The target is a GGDEF domain-containing protein from Planctomycetota. Its binding site combines an N-terminal helix, the edge of a β-sheet, a second helix and the loops around them.

Target sequence: MEVRDRNLLEVLLKSEFDRARRHKLHLSCIMLKLCDLEDADSKQDVSSLDFIINESIKLLSETVRSSDIVASYNKEKFLIVLPMVNAHSTACVAQRVWRIFKDYFYSKGTTANIPPMCMGISSIFDQDINSPIDLIRCAETALNRALSKGENAICLWKDLA

Starting minibinder, 69 residues: QDDLSEDEEEDLEAIAFAFLRYLRVMRRRAAAGLSLSSSSSNFVDFSSSTMRRLARLTALFFERRARRQ

Backbone model:
Amino acid sequence: MEVRDRNLLEVLLKSEFDRARRHKLHLSCIMLKLCDLEDADSKQDVSSLDFIINESIKLLSETVRSSDIVASYNKEKFLIVLPMVNAHSTACVAQRVWRIFKDYFYSKGTTANIPPMCMGISSIFDQDINSPIDLIRCAETALNRALSKGENAICLWKDLA
Amino acid sequence: QDDLSEDEEEDLEAIAFAFLRYLRVMRRRAAAGLSLSSSSSNFVDFSSSTMRRLARLTALFFERRARRQ
Repeated sequence: MEVRDRNLLEVLLKSEFDRARRHKLHLSCIMLKLCDLEDADSKQDVSSLDFIINESIKLLSETVRSSDIVASYNKEKFLIVLPMVNAHSTACVAQRVWRIFKDYFYSKGTTANIPPMCMGISSIFDQDINSPIDLIRCAETALNRALSKGENAICLWKDLA
Repeated sequence: QDDLSEDEEEDLEAIAFAFLRYLRVMRRRAAAGLSLSSSSSNFVDFSSSTMRRLARLTALFFERRARRQ
């Protein structure tokens, strides 16, 4: 069951990766994390966590194009896949995502209610990216680097040496 | 003709059947009362825009299949 639930994402990403590689097109990925969501889960406040996840998916969907892929990756991480977008342009998208989330949460509450957000970016032509799994893994590694830098950081895999 | 390469047609077919299976799993989870946050960390939710794209790709697959008969 669990493996089958992720199968659609895997099939879709493989399709996008293979097409991009075949035609030498750009393809980029953002892995983003809303910090502090696990505290709500550990306290068994499932309704609040579900609300935040659903609202985040809506906001991301409104931010991106219809050709882009937006998915919840796990409890507090979201995946955005951007066909035809290079690493530099993806960083611009990431900054726009952050601004939209910031503005949304301001409109719904006080400034103290904005969850911190970190993002990692990978792109198909970056080093060590030879498969669809690499695109995800490298974006997640860049995210972990952003988390170590602090709140609201954005890191690109291509810049890690 | 709107021909796809053999690889592209295989990808479209895989997407279509994976999407139909995903919808079945979603209905079963909803019927069982499973929440997004308390479920397996491996369950993936897609945005409405991504779901609409998947539906269009699925429809395209069956439309192309029907035209070839």

Every structure and outcome here comes from a prediction model, and real binding may differ.

The binder starts as two helices joined by a long loop. Its Ala18, Phe19, Tyr22, Phe46 and Leu54 gather around target Leu8, while its Asp45 and Ser47 pair backbone to backbone with target Ser72 and Val70. Each round applies a few swaps to the parent, the best design so far.

Round 1 makes L36S, N42S, F43Y and V44L, and underperforms in silico. Binder Asn42 hydrogen-bonds to target Glu2 and Arg6, which the shorter serine fails to do. Tyr43 loses the contact with target Asp5, and Leu44 keeps target Leu9 but lets go of Arg6. Position 36 stays unengaged, so a looser hold on the target's N-terminus is the likely cost.

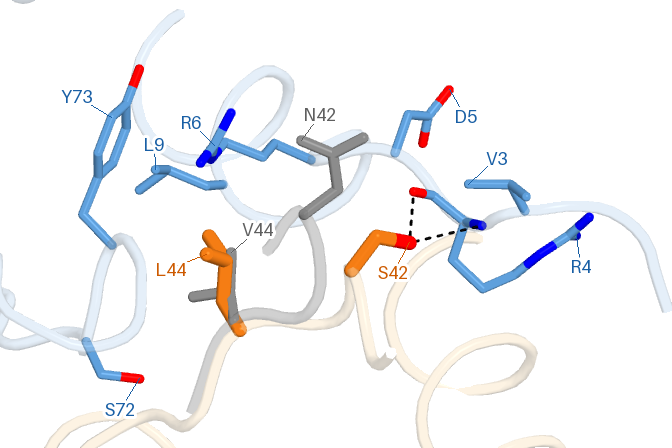
V44L and N42S near target Asp5, Arg6 and Leu9, with old side chains gray, new ones orange and target residues blue. In every panel, a dashed line is a polar contact in that particular model; the text goes by what most predictions agree on, which may be fewer bonds.

Round 2, E8D with S49R, is predicted to be tolerated without gain, so the parent stays. Binder position 8 moves its salt bridge from target Arg22 to Arg19. Where Ser49 bonds only to target Ser61, arginine reaches the backbone of Ser61 and Val64 and rests against Ser66. Packing lost at target Val11 and Val70 may offset that reach.

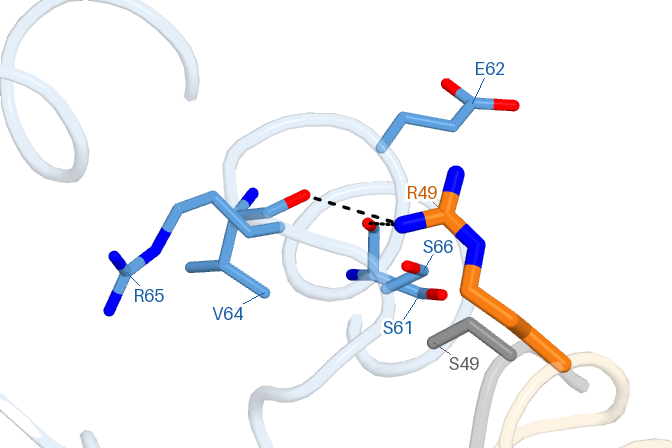
S49R beside target Ser61, Val64 and Ser66.

With I15T, S40F, S41A and V44I, round 3 is expected to give a weaker binder. Threonine, smaller and more polar than Ile15, only grazes target Val11. Ala41 and Ile44 both lose contact with target Arg6. Phe40 finds target Val46, apparently too little compensation.

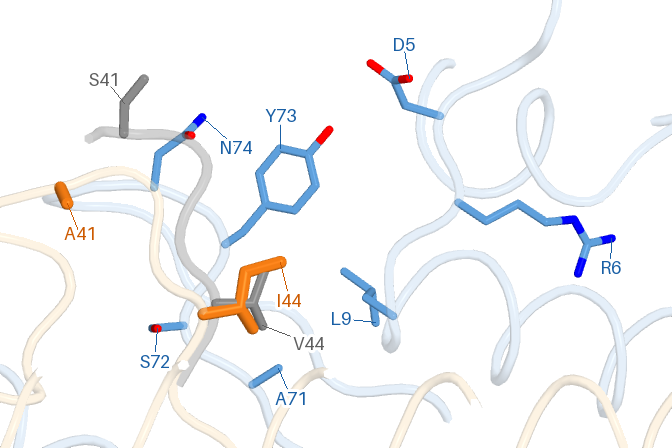
V44I and S41A near target Arg6, Leu9 and Tyr73.

Round 4 combines D11S, A18M, R28A and S49L, and the modelled interface deteriorates. Ser11 gives up a salt bridge to target Lys14, and Leu49 trades hydrogen bonding with target Ser61 for contact with Ser66. Met18 still meets target Leu8 and binder position 28 remains unengaged, so the lost polar contacts are the likelier cause.

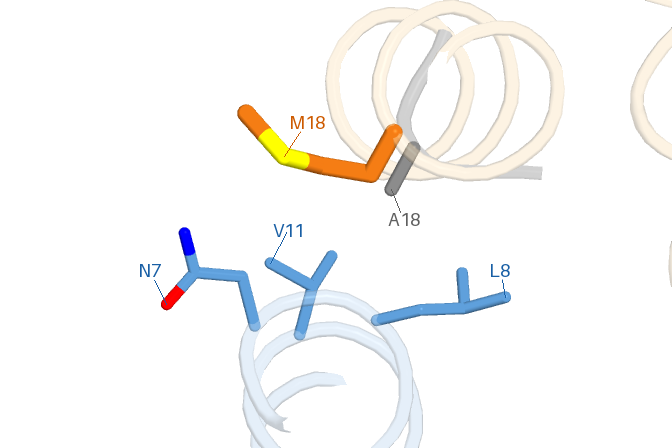
A18M beside target Asn7, Leu8 and Val11.

In round 5, I15M and S47F are predicted to be severely damaging. The model cannot place this binder reliably, so its contacts are unknown. In the parent, Ile15 covers target Val11, and Ser47 sits against target Ser61 and Val70. A phenyl ring may not fit where the backbones pair so closely, though the methionine could share the blame.

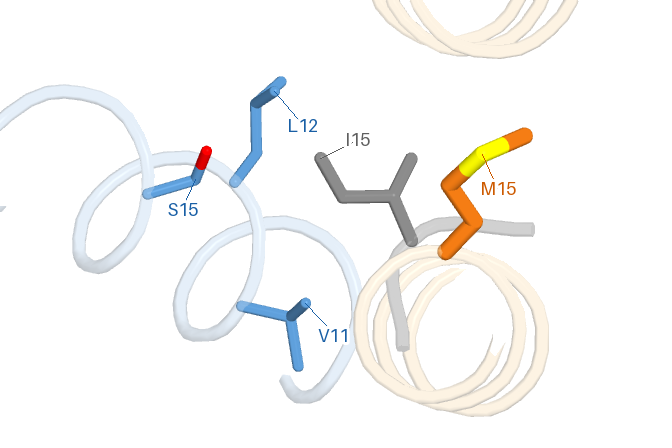
I15M laid onto the parent's pose, near target Val11, Leu12 and Ser15.

Round 6 tries S35F and F43Y, performs about level in silico, and is not kept. Tyr43 lies against target Asp5 just as phenylalanine does, and Phe35 finds no steady partner where serine brushes target Asp50. Binder Ser38 picks up target Ile53 and Asn54, with no net benefit.

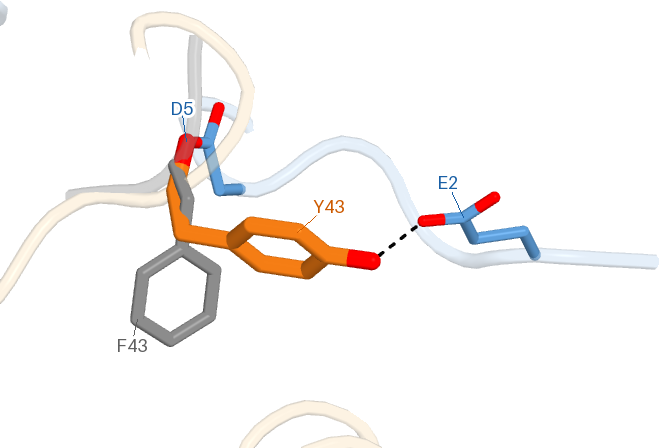
F43Y near target Glu2 and Asp5.

A14M, R28V, S41T and L54W make up round 7, which is expected to yield a far weaker binder. No trustworthy placement emerges. The parent's Leu54 nestles against target Leu8 and Leu12, where tryptophan may be too bulky. Binder Ser41 also has a bond with target Arg6 at stake, and no swap is tested alone.

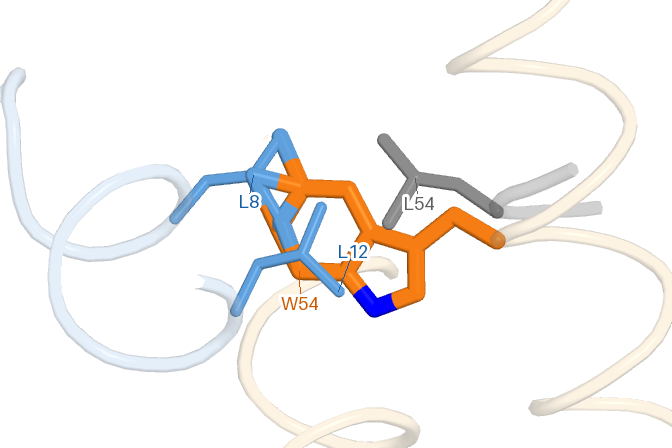
L54W with target Leu8 and Leu12.

Round 8 pairs D7E with V25I and outperforms the parent in silico. Binder Asp7 hardly reaches target Arg22, whereas glutamate, one methylene longer, forms a salt bridge. Ile25 makes no lasting contact where valine skims target Asp5. The bridge is the more visible explanation, but the swaps arrive together and both carry forward.

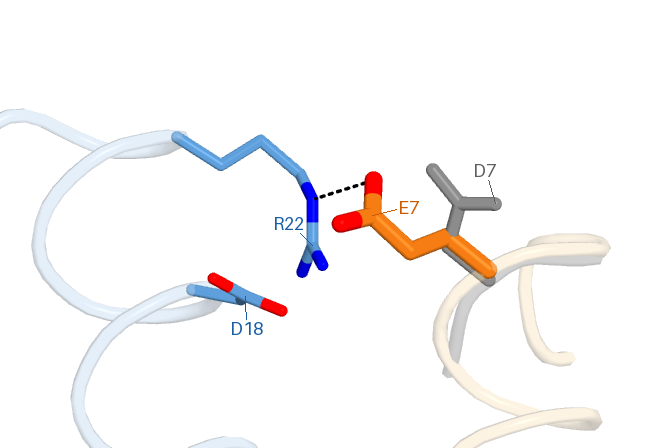
D7E beside target Asp18 and Arg22.

Round 9 brings E7D, F43Y, V44L and D45F, a set predicted to be damaging. Shortening binder position 7 undoes the bridge to target Arg22, and Tyr43 loosens from target Asp5. Phe45 preserves the backbone pairing with target Ser72. Leu44 touches more than valine does this time, adding target Asp5, Leu9 and Tyr73, so extra contacts alone do not ensure a gain.

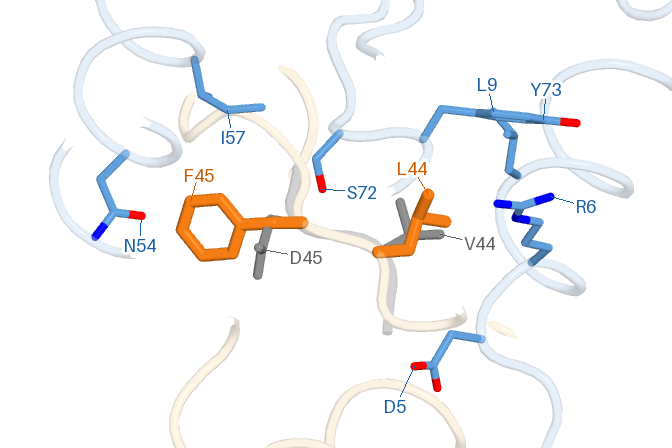
V44L and D45F among target Arg6, Leu9, Ser72 and Tyr73.

Under round 10's F19Y, R21F, Y22F and S35Q, the modelled interface deteriorates sharply. Binder rings 19 and 22 still meet target Leu8, Phe21 loses faint contacts with target Arg4 and Asn7, and Gln35 drops a hydrogen bond to target Asp50. These changes hardly explain so large a fall. Burying a new hydroxyl at binder position 19 is one possible cost.

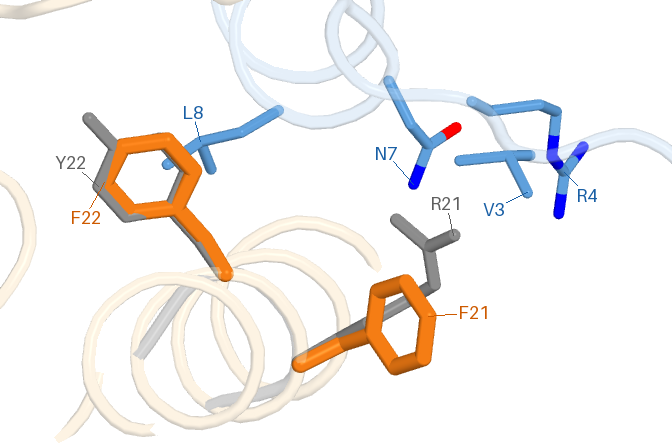
Y22F and R21F near target Arg4, Asn7 and Leu8.

Round 11, with E10R, D11Q, F17Y and M51R, underperforms in silico. Gln11 replaces an unfavorable acid pairing with a hydrogen bond to target Asp18, but loses target Lys14. The other swapped positions have no steady target contact before or after, although arginine in place of the hydrophobic Met51 might disturb the binder's own fold.

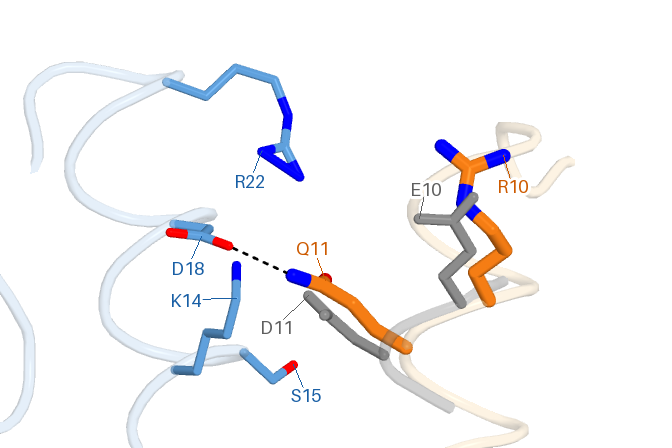
D11Q and E10R near target Lys14, Ser15 and Asp18.

Round 12 introduces E7I, D11A, I15L and A18H, and the result is expected to be a much weaker binder. The salt bridges to target Arg22 and Lys14 disappear. Leu15 adds contact with target Leu12, and His18 with target Asn7, but that packing seems a poor exchange for polar partners. Histidine may also crowd a spot that suits alanine.

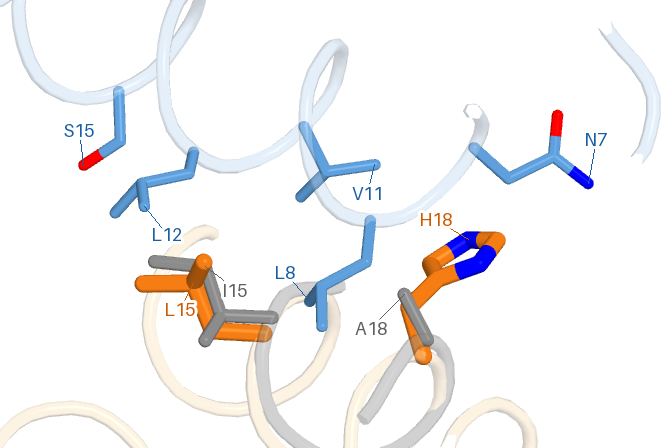
I15L and A18H along target Asn7, Leu8, Val11 and Leu12.

In round 13, D11N, L36P, S40D and D45Y are predicted to be advantageous. Binder Asp11 attracts target Lys14 but sits near the like charge of Asp18. Neutral asparagine, both a donor and an acceptor, hydrogen-bonds to each. Pro36 settles against target Ile53, which the parent's leucine leaves alone, and Tyr45 keeps the pairing with target Ser72. Asp40 lands near target Asp5, a possible repulsion. All four swaps enter the parent.

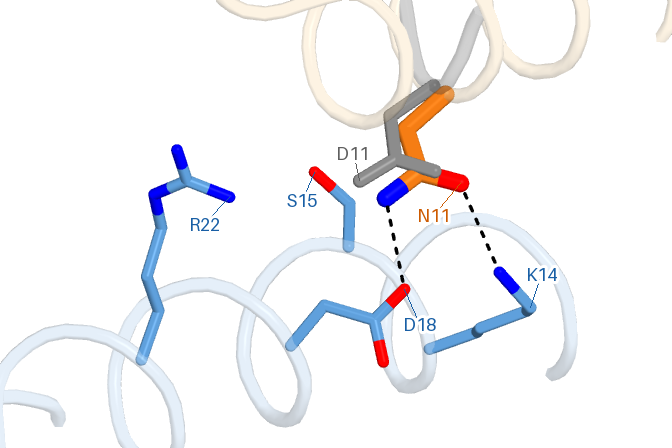
D11N beside target Lys14, Ser15 and Asp18.

Round 14 applies E7Y, R21Y and F46M, and underperforms badly in silico. Tyr7 shifts to target Ser15 and Arg19, abandoning the Arg22 bridge, and binder Asn11 loses its hydrogen bonds. Met46 keeps target Leu8 and Leu9 but not Ala71, suggesting that it fills the space between helix and strand less well than a ring. Tyr21's new contact with target Arg4 does not rescue the set.

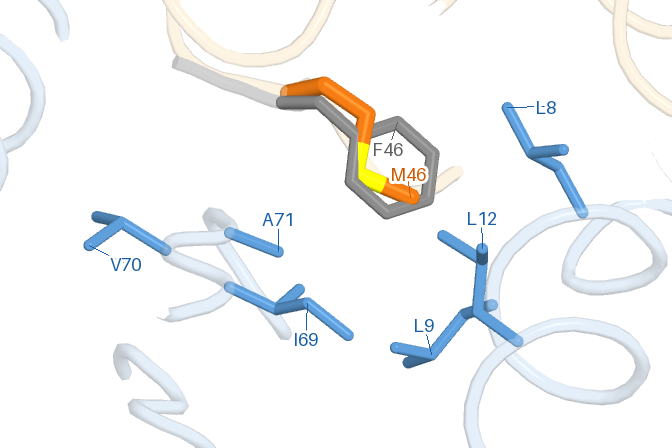
F46M among target Leu8, Leu9, Ile69 and Ala71.

S41G, N42D and S49R follow in round 15, and the modelled interface improves. Gly41 retains the backbone bond to target Arg6. Where Asn42 simply rests on target Asp5, Asp42 pairs with its backbone and lies against the positively charged Arg4. Arg49 extends beyond target Ser61 to the backbone of Val64 and Arg65, and binder Ile25 and Arg28 now engage the target's N-terminus. S49R brought no net gain alongside E8D, so its share is uncertain. All three swaps are kept.

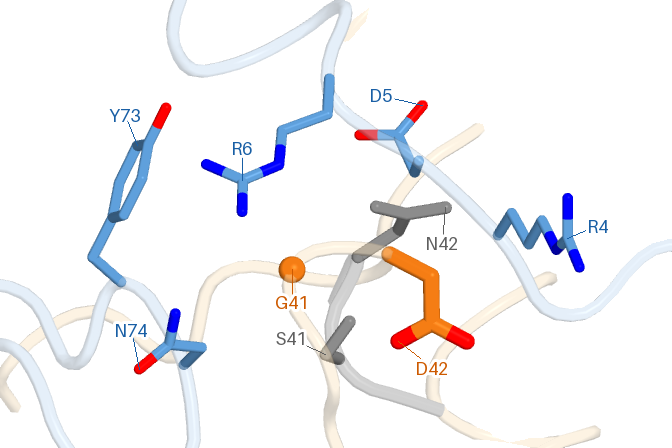
N42D and S41G near target Arg4, Asp5 and Arg6.

Round 16 tests F19M, P36W, Y45Q and F46V, which are predicted to be highly damaging. Binder Phe46 spans target Leu8, Leu9, Ile69 and Ala71, while valine merely skims Val70 and Ala71. Met19 and Trp36 keep their predecessors' partners, and Gln45 even adds target Asn54 and Ile57. The vacated pocket is the leading suspect, though binder Ala18 and Ile25 also lose packing.

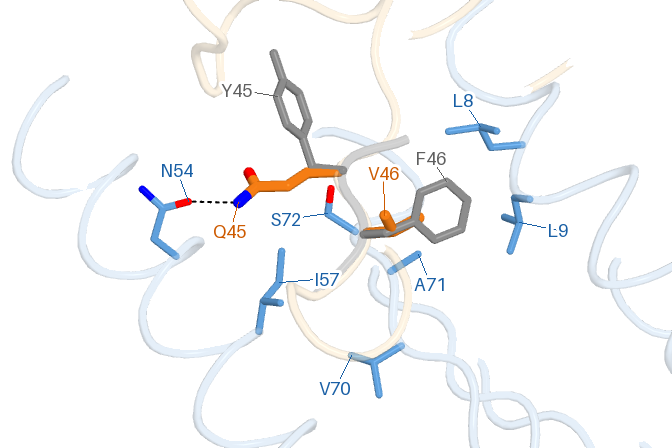
Y45Q and F46V near target Leu8, Leu9, Ile57 and Ala71.

The best design comes from round 15 and is expected to be a far stronger binder than the start. It carries D7E, D11N, V25I, L36P, S40D, S41G, N42D, D45Y and S49R.

Final sequence: QDDLSEEEEENLEAIAFAFLRYLRIMRRRAAAGLSPSSSDGDFVYFSSRTMRRLARLTALFFERRARRQ

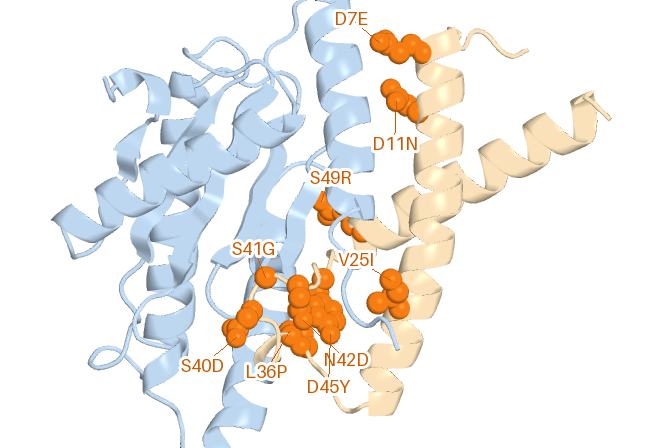
The final complex, with the target pale blue, the binder pale orange and side chains that differ from the start as orange spheres.

The predictions favor a closely fitted hydrophobic center over target Leu8, Leu9, Val11 and Leu12, supplied by binder Ile15, Ala18, Phe19, Tyr22, Val44, Phe46 and Leu54. Every round that alters one of these does worse, though always with other swaps present. Position 46 appears to need its aromatic ring. Next to it, binder positions 45 and 47 pair with the target strand through their backbones. That pairing survives varied side chains at 45, while a small residue looks safest at 47.

Around that center, the model favors a neutral asparagine at binder position 11, between target Lys14 and Asp18, and proline at 36 against target Ile53. Gly41 and Asp42 suit the target's N-terminal loop, and Arg49 offers hydrogen-bond donors to exposed target backbone. Glutamate is favored at binder position 7, although its bridge to target Arg22 is absent from the final model. The changes to avoid, on these predictions, are resizing the central side chains, putting bulk at 47 or 54, and leaving the target's charged helix face without polar partners.